How does a small protein grip a surface that is greasy and acidic at once? The target here is a PKD domain-containing protein from Agromyces. At the site in question, exposed strands place a tryptophan, leucine and valines beside two glutamates, while nearby loops add proline and glycine. The greasy parts call for close-fitting hydrophobic side chains, the acids for hydrogen bonds or positive charge, and the strand edges for partners among backbone groups. A binder must meet all three demands together.

The binder is a nanobody, which reaches its target mainly through three loops, CDR1, CDR2 and CDR3. Everything said here about structure and binding comes from a model's predictions, and none of it is an experimental result.

Target sequence: MQRSQPRPEPVGEFDSDEAEPDAPARPTAPPSDLCSPLDLADCVFVGAEPEPAPAGEPAVTMRDIASFRPGAPGNAMEPSGWAVVGLPANFMAEASVQTRSGTLLGRSAEVRFHPVGYRWTHSDGAAVQASAPGATWEQLGQAEFTATATSHAYAASGEYTVDLTVVYVAEYRFDGSVWRWIDGTLSVPGAPQSVLVGEFDTVLVTGDCHAAPDGPGC

Starting binder sequence: QVQLVESGGGLVQAGGSLRLSCAASGATSTLRLVTWFRQAPGKEREFVAAVGTTLGITTYLPSVKGRFTISRDNAKNTVYLQMSSLKPEDTAVYYCGGARRIVLFSAELYDYWGQGTQVTVSS

Residues are numbered sequentially along each chain. In the starting design, CDR2 of the binder lies along target Glu159, largely through backbone hydrogen bonds, and Ile57 reaches over the neighboring strands. In CDR3, Arg101 forms a salt bridge with target Glu199, while Leu104 and Phe105 both cover target Trp82. Each variant below is built on the running best, which changes only when a variant ranks better.

What happens when a greasy CDR3 side chain becomes small and polar? The mutation is L104T. In the starting design, binder Leu104 nestles against target Trp82, Leu196 and Phe200.

Prediction: the variant ranks worse, so Leu104 is kept. The model cannot place Thr104 with confidence, which leaves no new contacts to read. A likely reason is that threonine, smaller and more polar, covers this hydrophobic patch less well.

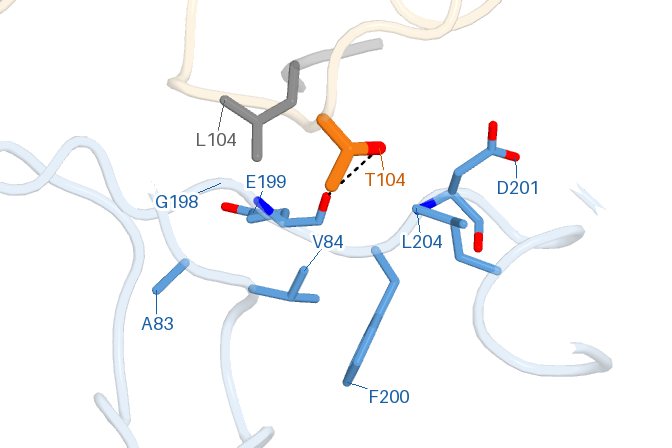
Close-up of L104T, with the old side chain in gray, the new one in orange and target residues including Glu199, Phe200 and Leu204 in blue. These views use one predicted model apiece and draw its polar contacts as dashes; only those that persist from model to model count as bonds in the text.

Can a negative charge sit in CDR2 beside an acidic target residue? The mutation is T54E. Binder Thr54 uses its backbone to hydrogen-bond with target Glu159.

Prediction: this is a better predicted binder, and Glu54 joins the running best. The backbone hydrogen bond to Glu159 persists, although the new side chain brings a second negative charge near that residue. Elsewhere, binder Ile102 loses its contact with target Val197. These contacts do not explain the gain; charge repulsion alone would argue against it.

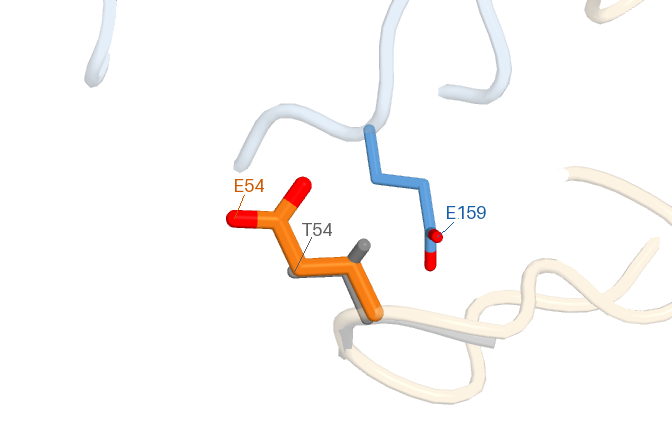
Close-up of T54E beside target Glu159.

What if one CDR2 residue and two CDR3 residues change together? The variant is G56P + L104P + F105L. Binder Gly56 makes a backbone hydrogen bond to target Glu159. Leu104 lies against Trp82, Leu196 and Gly198 of the target, and Phe105 covers Trp82 and Phe200.

Prediction: the variant ranks far worse, and all three mutations are dropped. No trustworthy placement emerges for any of the new residues. Proline restricts the backbone, and F105L removes an aromatic ring, so either effect may contribute; the combination cannot say which mutation does the harm.

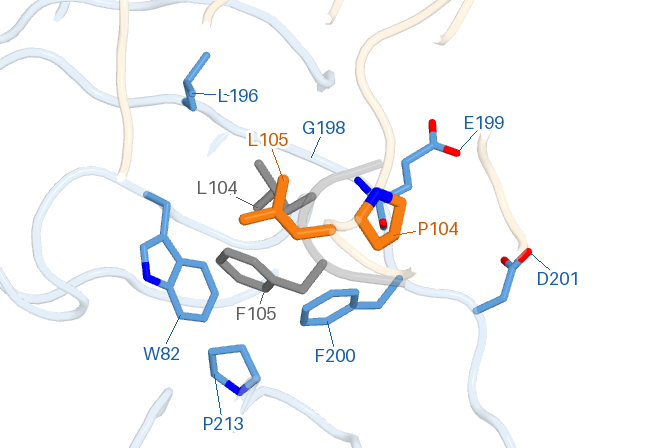
Close-up of L104P and F105L laid onto the earlier design's pose, near target Trp82, Leu196 and Phe200.

Does the site accept a larger aromatic in CDR1 together with a bare glycine in CDR3? The variant is L33Y + V103G. Binder Leu33 only grazes target Leu196, and Val103 has a similarly light contact with target Glu199.

Prediction: predicted binding is greatly reduced, and the running best keeps Leu33 and Val103. The model offers no reliable position for either replacement. Tyrosine adds bulk and a polar hydroxyl, while glycine removes a side chain and adds flexibility. Either could be at fault, and the lost contacts are too light to settle it.

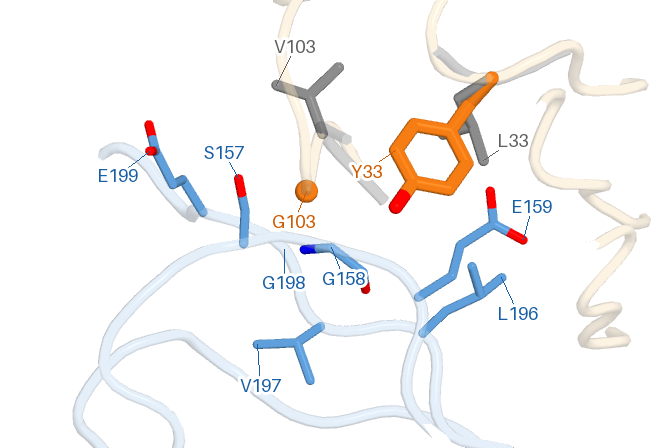
Close-up of L33Y and V103G laid onto the earlier design's pose, near target Leu196 and Glu199.

Would an aromatic without the hydroxyl fare differently at position 33 if Phe105 also changes? The variant is L33F + F105P. Leu33 still makes its slight contact with target Leu196, and Phe105 in CDR3 covers target Trp82 and Phe200.

Prediction: this is a far poorer predicted binder, and neither mutation is carried forward. Again the new residues cannot be placed with confidence. F105P gives up an aromatic ring that faces hydrophobic target residues, a plausible cost, but L33F may share the blame.

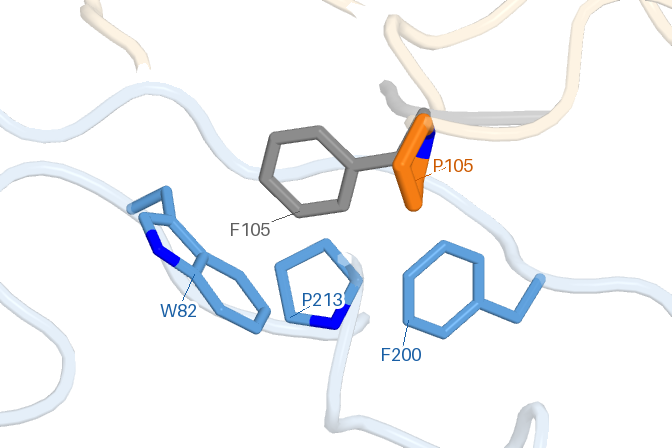
Close-up of F105P laid onto the earlier design's pose, near target Trp82, Phe200 and Pro213.

What do three simultaneous CDR3 mutations do, one of them away from the target? The variant is I102M + V103T + A107P. Binder Ile102 rests against target Gly158 and Gly198, and its backbone pairs with that of Glu199. Val103 lightly meets Glu199, while Ala107 has no steady contact with the target.

Prediction: the variant ranks better, and all three mutations enter the running best. Met102 keeps the backbone pairing with Glu199 and now lies against Ser157, Gly158 and Leu196. Thr103 still touches Glu199 only lightly, and Pro107 remains out of steady contact. In CDR1, the unchanged Arg32 gains hydrogen bonds to both the side chain and the backbone of Ser157. Methionine's longer, flexible side chain may help it reach Leu196, but the gain belongs to the trio as tested.

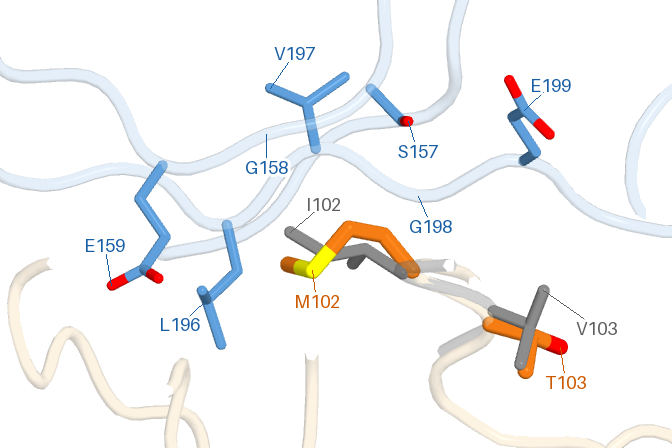
Close-up of I102M and V103T, near target Ser157, Gly158, Leu196 and Glu199.

Arg32 now holds target Ser157 through hydrogen bonds. What if it becomes hydrophobic while position 103 returns to valine? The variant is R32L + T103V. Binder Thr103 makes only slight contact with target Glu199.

Prediction: predicted binding is improved, and both mutations are kept. Leu32 has no steady contact, so the hydrogen bonds to Ser157 are gone. The backbone of Val103 now hydrogen-bonds to target Thr202. Beyond the mutated positions, binder Leu61 meets Pro216 and Pro62 meets Cys218. These added contacts may outweigh the lost ones, though the pair does not reveal which mutation matters.

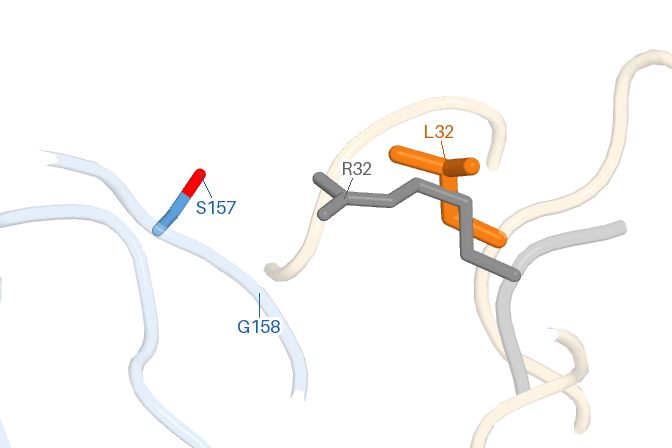
Close-up of R32L, near target Ser157 and Gly158.

How much change can Gly56 take if a CDR3 leucine also changes? The variant is G56S + L109P. Gly56 supplies a backbone hydrogen bond to target Glu159, and binder Leu109 just brushes target Asp201.

Prediction: the variant ranks far worse, so Gly56 and Leu109 remain. Neither new residue has a dependable modeled position. Serine adds a side chain where glycine has none, and proline restricts the backbone; one or both may disturb the fit.

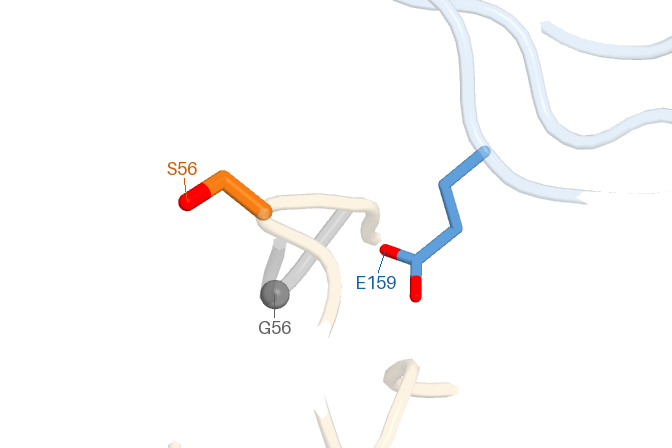
Close-up of G56S laid onto the earlier design's pose, beside target Glu159.

Can CDR2 hold a large aromatic at position 52 along with a reshaped hydrophobic at 55? The variant is G52Y + L55I. Binder Gly52 lightly touches target Glu159 and Leu196. Leu55 hydrogen-bonds to Glu159 through its backbone and also lies against that residue.

Prediction: this is a far poorer predicted binder, and both mutations are discarded. The model gives no firm placement for them. Isoleucine is about as hydrophobic as leucine, so the bulk of Tyr52 is the more obvious suspect, yet the altered shape at 55 cannot be cleared.

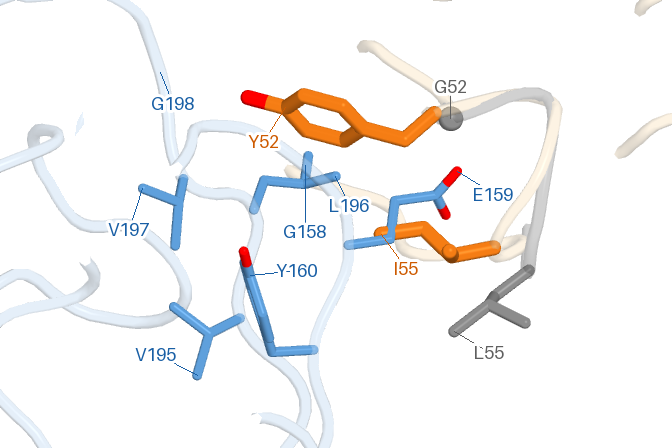
Close-up of G52Y and L55I laid onto the earlier design's pose, near target Glu159 and Leu196.

What does position 55 show when it changes alone, from greasy to polar? The mutation is L55N. As before, binder Leu55 combines a backbone hydrogen bond to target Glu159 with side-chain contact against it.

Prediction: predicted binding is greatly reduced, and Leu55 stays in the running best. Asn55 receives no confident placement. Because this is a single mutation, the loss is its own. Asparagine is smaller and more polar, which probably costs hydrophobic cover.

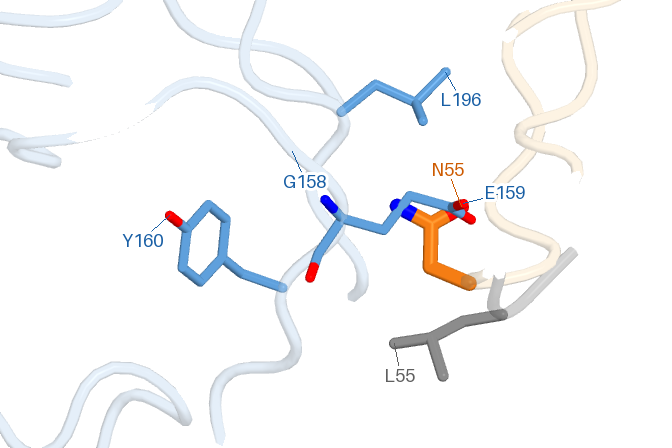
Close-up of L55N laid onto the earlier design's pose, near target Glu159 and Leu196.

Can new hydrogen bonds replace a broad hydrophobic contact? The mutation is I57Q, in CDR2. The backbone of binder Ile57 hydrogen-bonds to target Glu159, and its side chain lies across Glu159, Tyr160, Ser194, Val195 and Leu196.

Prediction: the variant ranks worse, and Ile57 is retained. Here the model does show the new contacts. Gln57 keeps the backbone bond to Glu159 and adds side-chain hydrogen bonds to Thr161, Ser194 and the backbone of Tyr160. Binder Thr59 and Lys65 also gain hydrogen bonds to Ser80. However, residue 57 no longer lies against Tyr160 or Val195, and Pro62 loses Cys218. The likely lesson is that added polar contacts do not repay lost hydrophobic cover here.

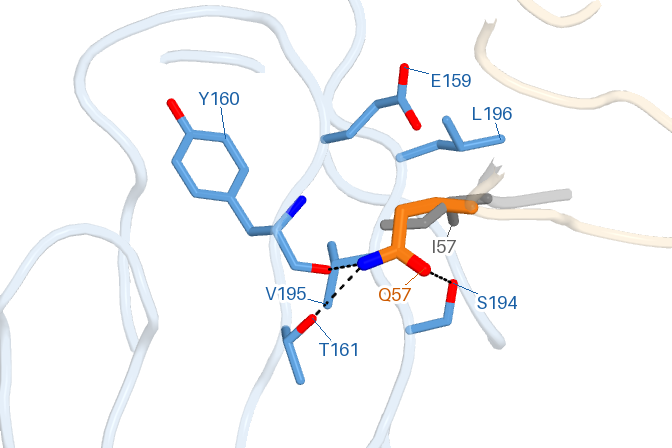
Close-up of I57Q, near target Tyr160, Thr161, Ser194 and Val195.

Would more aromatic surface help if it arrives in both CDR2 and CDR3? The variant is T58Y + L104Y + S106V. Binder Thr58 makes slight contact with target Leu196. Leu104 fits against Trp82, Leu196, Gly198 and Thr202, while Ser106 lightly meets Thr202 and Val205.

Prediction: the variant ranks far worse, and none of the three mutations is adopted. No new side chain is placed reliably. Tyrosine is bulkier than leucine and carries a hydroxyl, so Tyr104 may not fit the space Leu104 fills, but the other two changes remain possible causes.

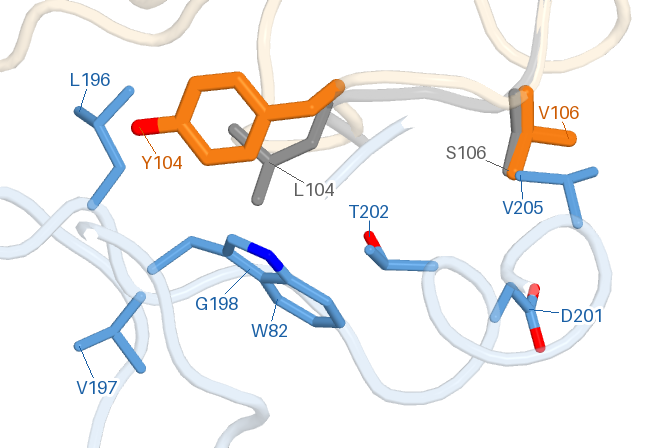
Close-up of L104Y and S106V laid onto the earlier design's pose, near target Trp82, Leu196, Thr202 and Val205.

Glu199 lies nearby, so might a positive charge at 104 work, paired with a hydroxyl at 105? The variant is L104R + F105Y. Leu104 has the same four target neighbors as before. Phe105 sits among target Trp82, Thr202, Val205, Thr206, Pro216 and Gly217.

Prediction: this is a far poorer predicted binder, and Leu104 and Phe105 are kept. The model settles on no credible arrangement for the new pair. Arginine puts a charge where leucine meets largely hydrophobic surface, a probable penalty, although F105Y is not tested separately.

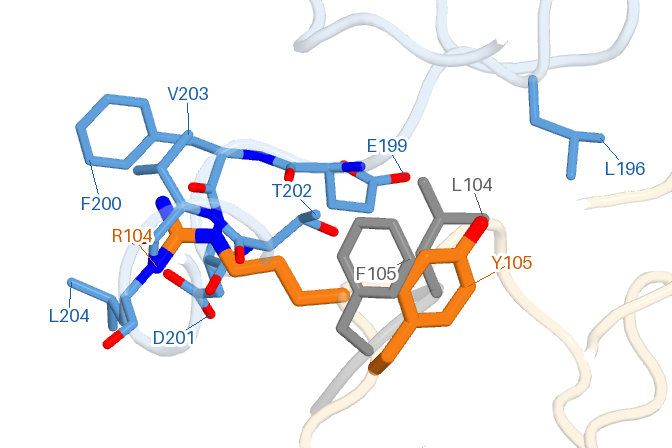
Close-up of L104R and F105Y laid onto the earlier design's pose, near target Leu196, Glu199 and Thr202.

Does tryptophan suit position 52 when Phe105 also loses its ring? The variant is G52W + F105L. Gly52 has light contact with target Glu159 and Leu196, and Phe105 occupies the same broad patch around Trp82 and Pro216.

Prediction: predicted binding is greatly reduced, and the running best is unchanged. Neither replacement can be positioned with confidence. Tryptophan brings great bulk to a glycine position, while leucine lacks phenylalanine's aromatic ring. Both are reasonable concerns, and this variant cannot separate them.

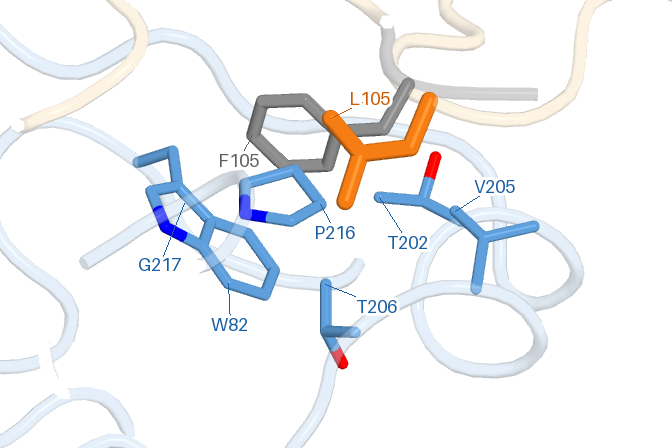
Close-up of F105L laid onto the earlier design's pose, near target Trp82, Val205, Pro216 and Gly217.

The overall best is therefore the running best that carries R32L + T54E + I102M + A107P relative to the start, with valine again at 103. It ranks far better than the starting design, and its interface is predicted with confidence.

Final binder sequence: QVQLVESGGGLVQAGGSLRLSCAASGATSTLLLVTWFRQAPGKEREFVAAVGTELGITTYLPSVKGRFTISRDNAKNTVYLQMSSLKPEDTAVYYCGGARRMVLFSPELYDYWGQGTQVTVSS

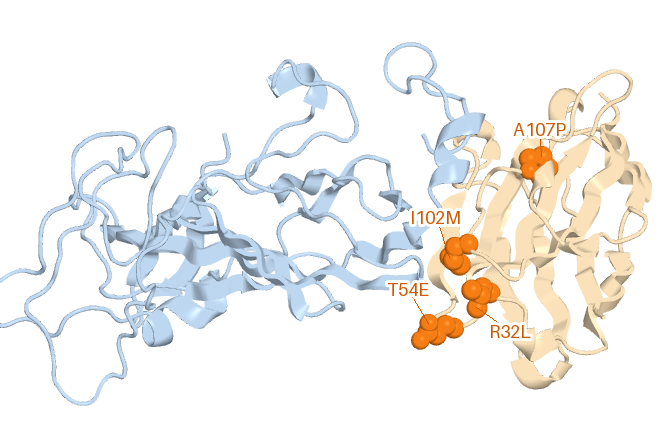
The whole final complex, with the target in pale blue, the binder in pale orange and the side chains that differ from the start as orange spheres.

What does this target want from a binder? The predictions favor hydrophobic side chains at the center of the contact. Leucine at 104 meets Trp82 and Leu196; threonine alone ranks worse there, and proline, tyrosine and arginine appear only in combinations that fail. Phenylalanine at 105 covers Trp82 and Pro216. Every variant that replaces it ranks far worse, but always with another mutation present.

In CDR2, the predictions favor leucine at 55 and isoleucine at 57, with single polar replacements ranking worse at both. Backbone hydrogen bonds from residues 53 to 57 line up on Glu159, so this loop's shape probably matters as much as its side chains. Keeping glycine at 52 and 56 is the cautious choice, since their replacements fail only in company. The same holds for leucine at 33.

Glutamate at 54 is favored on its own evidence, despite the nearby acid. Methionine at 102, proline at 107 and leucine at 32 are favored only as parts of successful combinations. What to avoid, then, is trading hydrophobic cover for polarity at 55, 57 or 104, and, more tentatively, adding bulk at 52 or proline at 56, 104, 105 or 109.